Side-chain choices for an antibody Fv against ribosomal protein bL21

This site on bL21, a protein of the bacterial large ribosomal subunit, poses a mixed chemical problem. Its strands and loops put leucines, valines and a proline among charged side chains, threonines and backbone polar groups. A binder has to cover the greasy parts while compensating any polar group it takes away from water. All structures and binding changes below are computational predictions, with none observed in an experiment.

Target sequence: MYAVVETGGKQYRVQEGDSLVVERLDAPADGEVALERVLLVADGETCKVGTPVVDGARVVARVEKHLRGPKVTVFTYKAKKNQHRKLGHRQELTRLRIEKIEG

Starting Fv: VH: QVQLVQSGAEVKKPGASVKVSCKASGYTRDYQIDHWVRQAPGQGLEWMGLIIEMVDFIKYAQNFQDRVTMTRDTSISTAYMELSRLRSDDTAVYYCARMIINVARMEIRVYWGQGTTVTVSS VL: DIVMSQSPSSLSASVGDRVTITCKSSQSLLSKSKGLNDLAWYQQKPGKSPKLLIYWASTRASGVPDRFSGSGSGTDFTLTISSLQPEDFATYYCQQDKSGFTFGQGTKLEIK

Backbone model:
């Protein structure tokens, strides 16, 4: 049994027991969260397909920790001015444990 | 934008098979569901099945599941629908359609191929 | 299976008329968790591929003129064209996607 969920503008194929890193969610560490934008729930040969979401489906996960991605340097380039702009950035992320697929 | 171009018209005898192709152009990273739909002369639209390439999932309409096969060749961005054991009442225009879903915006767009006429006659 | 019934099967109208097409489903299309109805309307001109007009019963697809509106909930749905234009003469289909995909039989809109 697996589901496809959408969070943070990205889609993820998940099964119960999976560890998943997503865009930062607003929930405490060790807290429970529900991913409610479920696009598909598949169980062997049967499948519920959302348009866009599967009615009544949700994925229950536990927040393991919040973390930041690697520091990256972002350059912006403006061709007319030949200008370079350096920005330091670390992506805010949340690691989840997928506990249950409902629906 | 997404464009779907289908293979040309075909004439078949009863008992034969037909394989219709649907080549996609235009790229999107959005979630997509690809459908096949047919329309007999003077009749309404009839759904045949879908493919969700992202998760390698296929679902056929119940009345076609014993005769239809849907496949893809991602290297050339082409989907195929094959219908076997053709009968005269399989004479129809066959369409591919790509449903693109932007979940963050809660928006649906559907692009259709131009249709492929399949004529089954003895 | 969810059966979709359209009415009328054909309709004659003049440019500028207000036109109403109805669609009934054999089961409720309301998704209580989403608060949306899993119903779409398509337009098809002779020799052409279908075009999505409305989804979720009342949301206009991108690029569809605002003279097209959809309404209804549960089992009863309506497509309304508020001021008919020459390019609106076509066949219209409702379609459910709550359980599989099923089209209504179509409503042919003809020029009077």
């Amino acid at each position: 049994m697996y589901a496809v969920v959408e969070t943070g503008g990205k889609q993820y194929r998940v099964q119960e027991g999976d560890s998943l890193v997503v865009e930062r969610l607003d929930a405490p560490a060790d807290g429970e969260v529900a991913l409610e934008r479920v696009l598909l729930v598949a169980d062997g040969e049967t499948c519920k397909v959302g348009t866009p979401v599967v009615d009544g489906a949700r994925v229950v996960a536990r927040v393991e920790k919040h973390l930041r991605g690697p520091k990256v340097t972002v350059f912006t380039y403006k061709a007319k001015k030949n200008q370079h702009r350096k920005l330091g950035h670390r992506q805010e992320l949340t690691r989840l444990r997928i506990e249950k697929i409902e629906g | 934008q997404v464009q779907l171009v289908q293979s040309g018209a075909e004439v078949k005898k009863p008992g034969a098979s037909v394989k219709v192709s649907c080549k996609a152009s235009g790229y999107t990273r959005d979630y997509q569901i690809d459908h096949w739909v047919r329309q007999a002369p003077g009749q309404g639209l009839e759904w045949m099945g879908l493919i969700i390439e992202m998760v390698d999932f296929i679902k056929y309409a119940q009345n076609f599941q014993d005769r239809v096969t849907m496949t893809r060749d991602t290297s050339i961005s082409t989907a195929y629908m094959e219908l076997s054991r053709l009968r005269s009442d399989d004479t129809a225009v066959y369409y591919c359609a790509r449903m693109i879903i932007n979940v963050a915006r809660m928006e649906i767009r559907v692009y259709w191929g131009q249709g492929t006429t399949v004529t089954v006659s003895s | 299976d969810i059966v979709m019934s359209q009415s009328p099967s054909s309709l004659s109208a003049s440019v500028g008329d207000r036109v109403t097409i109805t669609c009934k489903s054999s089961q409720s299309l309301l998704s209580k968790s989403k608060g949306l109805n899993d119903l779409a309307w398509y337009q098809q001109k002779p020799g052409k591929s279908p075009k999505l007009l409305i989804y979720w019963a009342s949301t206009r697809a991108s690029g569809v003129p605002d003279r097209f509106s959809g309404s209804g909930s549960g089992t009863d749905f309506t497509l309304t064209i508020s001021s008919l234009q020459p390019e609106d003469f076509a066949t219209y289909y409702c379609q459910q996607d709550k359980s599989g995909f099923t089209f209504g039989q179509g409503t042919k809109l003809e020029i009077k």

Binder residues carry HC for the heavy chain or LC for the light chain, and residues without a prefix belong to the target. Numbering is sequential along each chain and follows no antibody scheme. Each trial modifies the incumbent, the best design so far, and is compared with it.

Trial 1 is HC M99→D, which is predicted to weaken affinity. This CDR-H3 methionine only grazes T51, yet with aspartate the Fv has no reliable placement on the target. One plausible reason is the cost of putting a polar group in a space suited to a hydrophobic one.

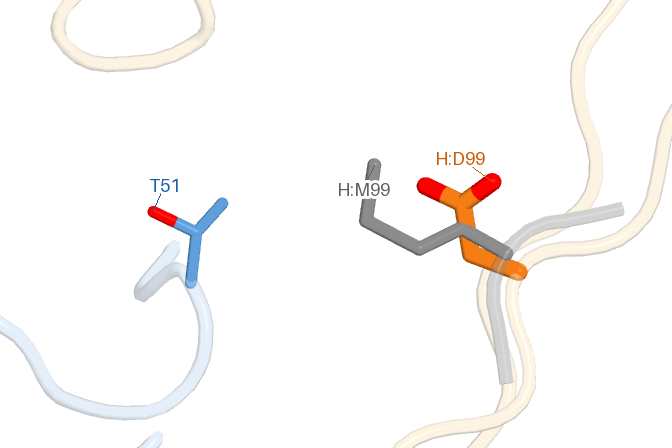
HC M99→D beside T51, with the old side chain gray, the new one orange and the target's residues blue. The close-ups each come from a single predicted structure, whose polar contacts are dashed; a bond that most other predictions lack is treated as absent in the text.

In trial 2, the LC K98→N variant is expected to bind less tightly than the incumbent. The CDR-L3 lysine sits just within reach of D55, and the asparagine variant yields no trustworthy complex. Opposite charges attract without close packing, so the lysine may contribute more than its light contact suggests.

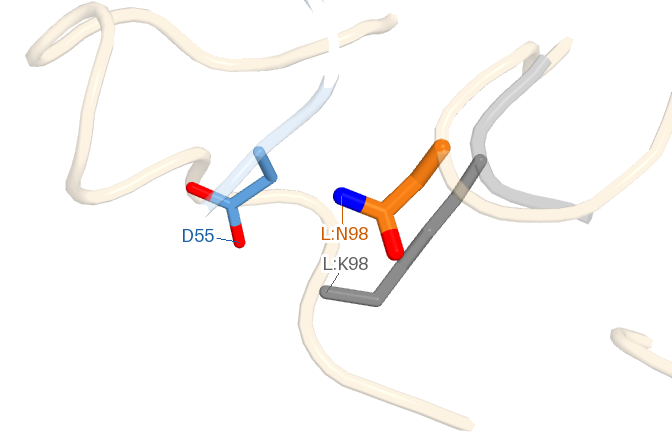
LC K98→N beside target D55.

The call for trial 3, HC V103→K + LC K32→N, is that predicted binding is down. The CDR-H3 valine rests against E6, R37 and L39, while the CDR-L1 lysine brushes D55. A new positive charge near R37 could be unwelcome, but the variant's geometry is uncertain and neither mutation is tested alone.

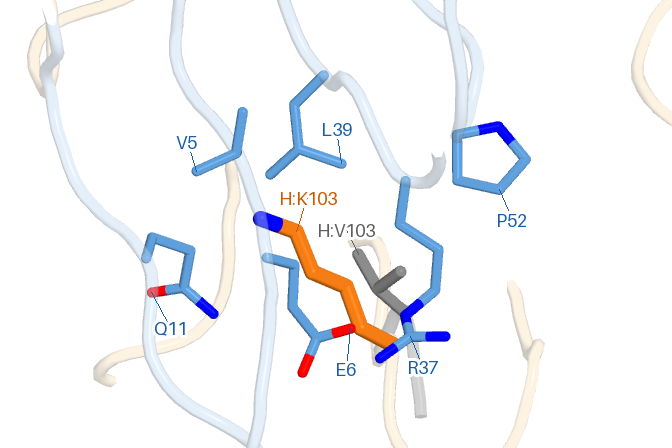
HC V103→K, with the variant overlaid on the earlier design's pose, among target V5, E6, Q11, R37, L39 and P52.

Trial 4, HC M99→N, weakens computed affinity. The marginal T51 contact again gives way to an ill-defined complex. Since neutral asparagine loses as well as aspartate, charge cannot be the whole explanation, and methionine's length or hydrophobicity may help support the loop.

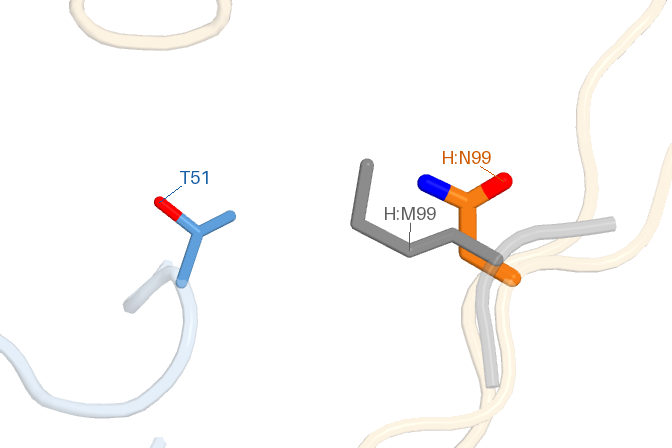
HC M99→N beside target T51.

The LC S33→H variant of trial 5 should, by prediction, bind less tightly. This CDR-L1 serine hydrogen-bonds to D55 through both backbone and side chain, and also to the backbone of G56. With histidine no dependable binding mode emerges, perhaps because a ring cannot fit where the small hydroxyl does. The starting design remains the incumbent.

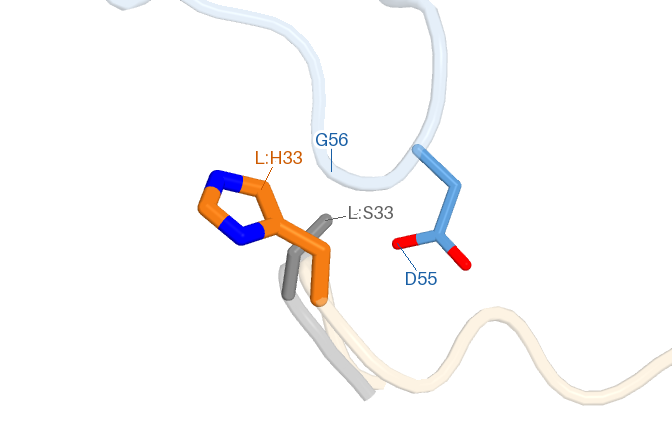
LC S33→H with target D55 and G56.

For trial 6, LC S31→N + LC D97→H, the call is that modelled binding is up. LC N31 trades the serine's hydrogen bond to D55 for one to the V53 backbone, while still lying against D55. In CDR-L3, LC H97 keeps the aspartate's hydrogen bond and packing with T51 and adds a backbone hydrogen bond to it.

Across the interface, HC Y31 gains hydrogen bonds to the backbone of L39 and G50, and HC V55 picks up L40. The whole Fv seems to seat better, though the credit cannot be divided between the mutations. Both are carried forward.

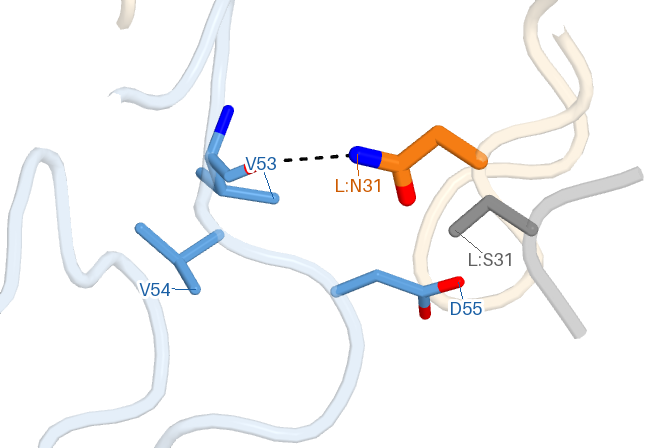
LC S31→N with target V53, V54 and D55.

Trial 7, LC S33→L + LC H97→E, lowers predicted affinity. Leucine leans on V53 and keeps the backbone bond to D55, but cannot make the serine's other bonds to D55 and G56. Glutamate only skims V49 and T51, giving up the histidine's hold on T51. HC Y31 also loses its bonds to the target backbone, and HC I52 loses L40. Either mutation, or both, could be responsible.

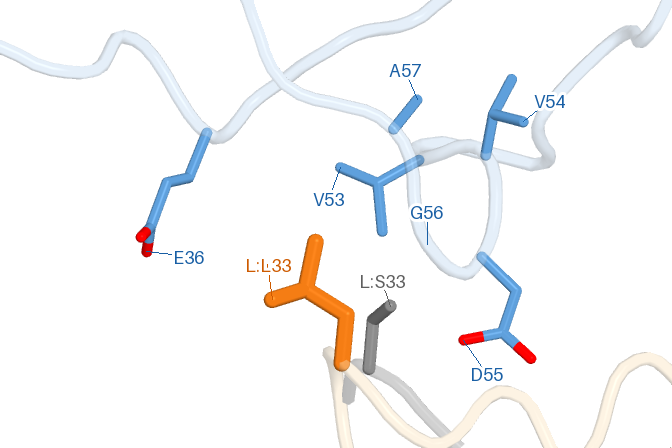
LC S33→L with target E36 and the stretch from V53 to A57.

In trial 8, LC S33→N is expected to bind less tightly than the incumbent. Asparagine hydrogen-bonds to the backbone of V54, G56 and A57 and lies against D55, which also gains packing from LC K32 and a salt bridge from LC K98. That looks generous, but the serine's hydrogen bonds to D55 are gone. Their loss may outweigh the additions, although the contacts alone do not settle it.

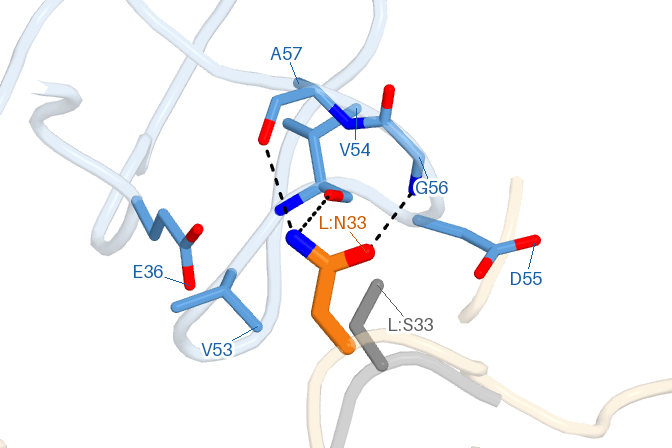
LC S33→N with target E36 and residues V53 through A57.

Here is the call for trial 9, HC I52→L: predicted binding is about flat. The CDR-H2 isoleucine touches both L40 and V49, whereas leucine keeps only V49. This background apparently tolerates the change of shape, but the incumbent keeps its isoleucine.

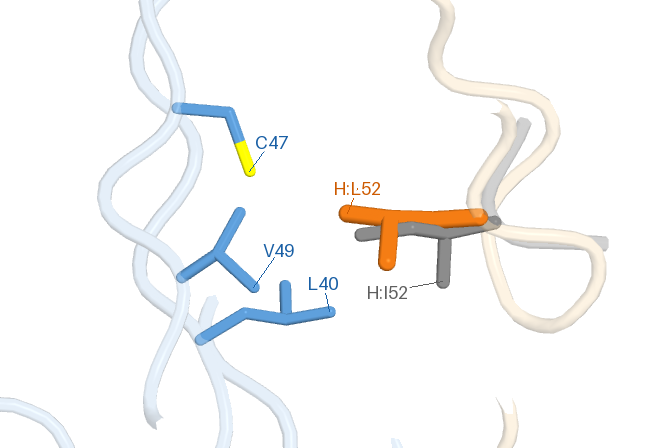
HC I52→L with target L40, C47 and V49.

Trial 10 puts LC S33→H on the present incumbent, where it weakens modelled affinity. Histidine contacts E36 and V53 and retains the backbone bond to D55, but loses the serine's other bonds to D55 and G56. The HC Y31 bond to G50 and the LC K34 contact with V53 also disappear. Added bulk seems a poor substitute for a well-placed hydroxyl.

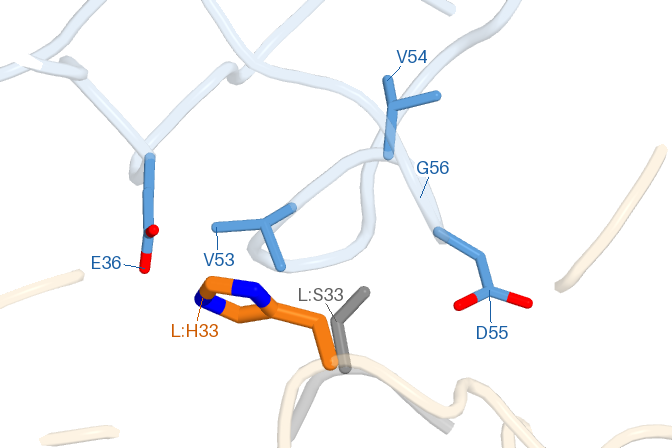
LC S33→H with target E36 and residues V53 through G56.

The HC I33→L variant of trial 11 should bind more tightly, according to the calculation. Both isomers sit against V49 from CDR-H1, and elsewhere HC V103 loses its contact with E6, so the contacts do not explain the gain. Moving the branch one carbon outward may simply ease the fit. HC L33 joins the incumbent.

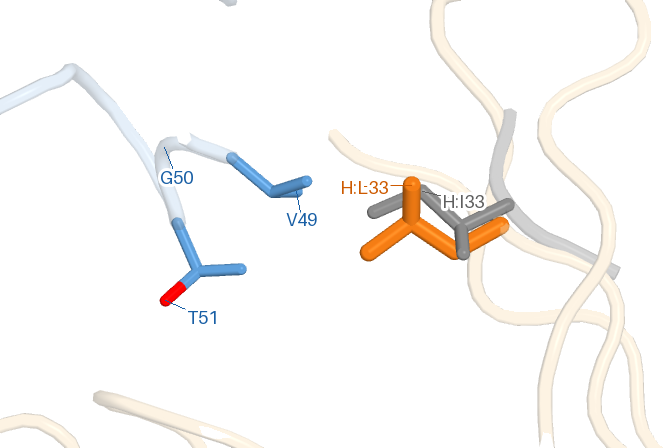
HC I33→L with target V49, G50 and T51.

For trial 12, LC N31→D + LC K34→S, predicted binding is sharply down. In the incumbent, the asparagine hydrogen-bonds to the V53 backbone and the lysine lies against V53. The variant cannot be placed with any certainty. Aspartate lacks asparagine's donor group, and together the mutations make CDR-L1 more negative near the acidic D55. Both effects are plausible, and this trial cannot separate them.

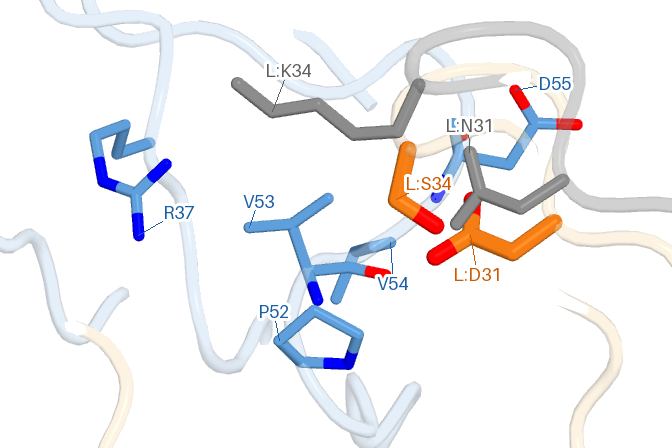
LC N31→D + LC K34→S with target R37 and residues P52 through D55.

Trial 13 applies HC I52→L to the current incumbent, and it reduces computed affinity. This time leucine keeps L40 and lets go of V49, while HC V55 loses its backbone hydrogen bond to Y2. The background differs from that of trial 9 only by HC L33, which also touches V49, so the two positions probably influence each other's packing. In neither background does leucine span L40 and V49 as isoleucine does.

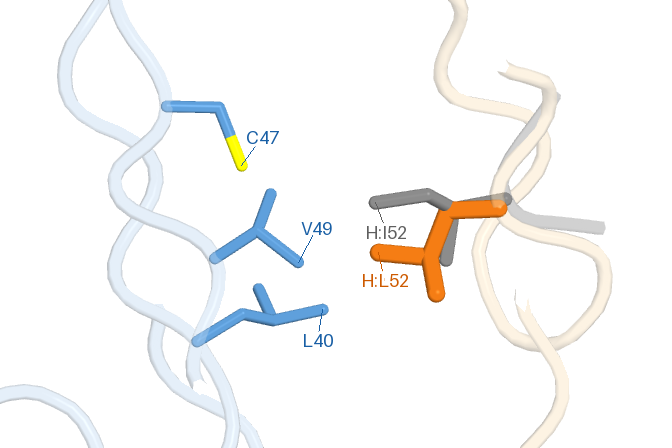
HC I52→L beside target L40, C47 and V49.

In trial 14, the LC D38→L variant is predicted to bind far more tightly. The CDR-L1 aspartate hydrogen-bonds to T51, whereas leucine makes only glancing contact with T51 and P52. LC S33 also loses its packing against D55, so the gain is not visible in the contacts. A reasonable inference is that stripping water from a carboxylate here costs more than its hydrogen bond repays, and leucine avoids that cost. LC L38 is carried forward.

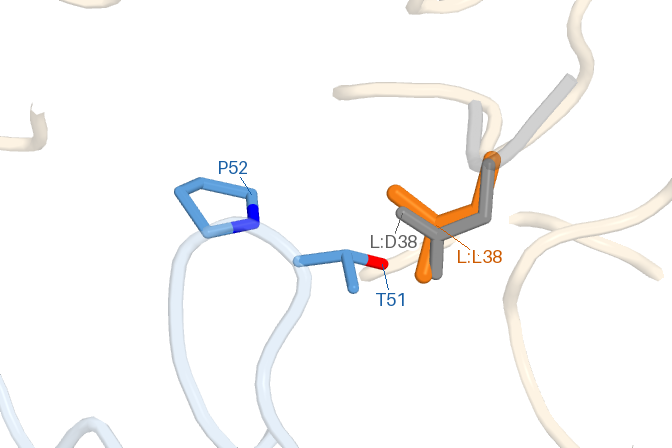
LC D38→L with target T51 and P52.

The call for trial 15, HC Y31→L + HC V55→M, is that modelled binding is down by a wide margin. Leucine still touches L39 and L40, but loses the tyrosine's packing on G50 and its hydrogen bonds to the L39 and G50 backbone. Methionine keeps L40 but gives up the valine's packing and backbone bond with Y2. LC S33 regains packing against D55, while HC I101 loses its packing with P52 and LC H97 its packing with T51. The disturbance reaches both chains and cannot be assigned to either mutation alone.

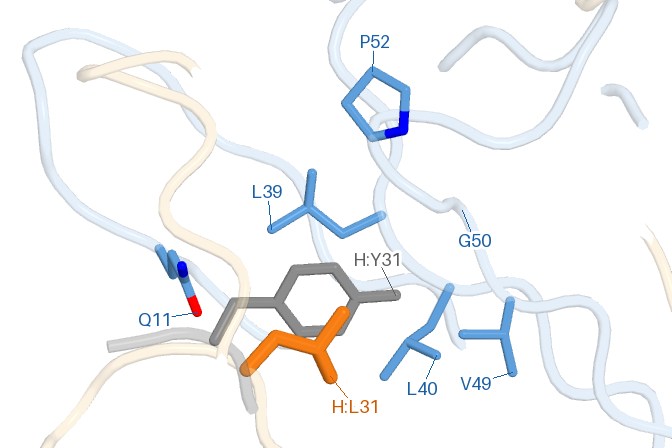
HC Y31→L with target Q11, L39, L40, V49, G50 and P52.

Trial 16, HC V55→N, weakens predicted affinity. The CDR-H2 valine nestles against Y2 and L40 and makes a backbone hydrogen bond to Y2. Asparagine offers its own hydrogen bond to Y2 but none of that packing, and HC Y31 loses L40 too. This patch appears to reward a compact nonpolar side chain.

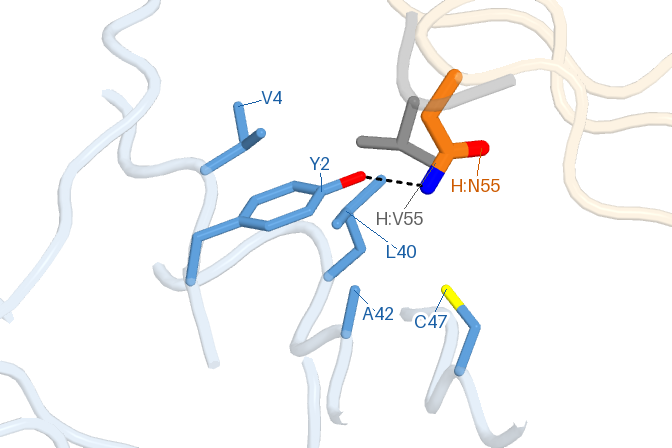
HC V55→N with target Y2, V4, L40, A42 and C47.

In trial 17, the HC R29→E variant is expected to bind about as well as the incumbent. Arginine and glutamate both scarcely reach Q11, which suggests that this CDR-H1 position is too peripheral for a charge reversal to matter much. The arginine stays.

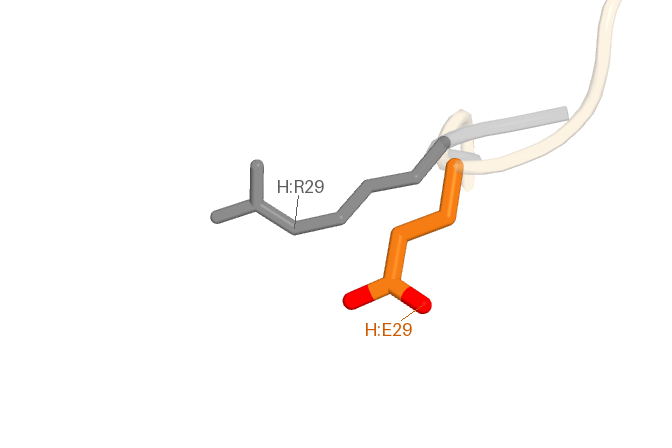
HC R29→E, with no target residue near enough to be drawn.

The best design overall is the incumbent from trial 14, which carries HC I33→L + LC S31→N + LC D38→L + LC D97→H. It is predicted to bind far better than the start, and its interface is modelled with confidence.

Final Fv: VH: QVQLVQSGAEVKKPGASVKVSCKASGYTRDYQLDHWVRQAPGQGLEWMGLIIEMVDFIKYAQNFQDRVTMTRDTSISTAYMELSRLRSDDTAVYYCARMIINVARMEIRVYWGQGTTVTVSS VL: DIVMSQSPSSLSASVGDRVTITCKSSQSLLNKSKGLNLLAWYQQKPGKSPKLLIYWASTRASGVPDRFSGSGSGTDFTLTISSLQPEDFATYYCQQHKSGFTFGQGTKLEIK

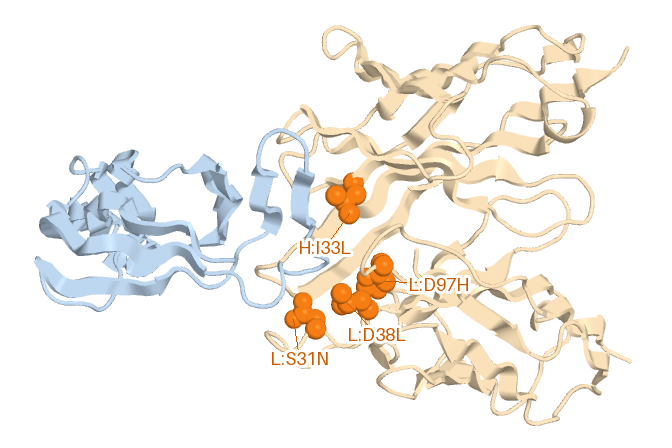
The whole final complex, with the target pale blue, the binder pale orange and the side chains that differ from the start as orange spheres.

Against the target's strands, the predictions favor nonpolar side chains of the right shape: leucine at HC 33 on V49, isoleucine at HC 52 across L40 and V49, and valine at HC 55 on Y2 and L40. Even swapping leucine and isoleucine can matter here. HC Y31 combines packing with hydrogen bonds to the target backbone, and HC V103 covers R37 and L39, though each is changed only alongside another mutation.

Around T51 and P52, they favor leucine over aspartate at LC 38, methionine at HC 99, and a hydrogen-bonding histidine at LC 97, whose gain comes paired with LC N31. HC I101, LC W56 and LC F101 also line this patch but are untested. Along V53 to G56, the preference is for precise polar contacts, with asparagine at LC 31, a small serine at LC 33 and lysine kept nearby at LC 98.

On the same predictions, avoid acidic side chains near T51, added negative charge facing the D55 loop, larger residues at LC 33, and short polar replacements at HC 55 or HC 99.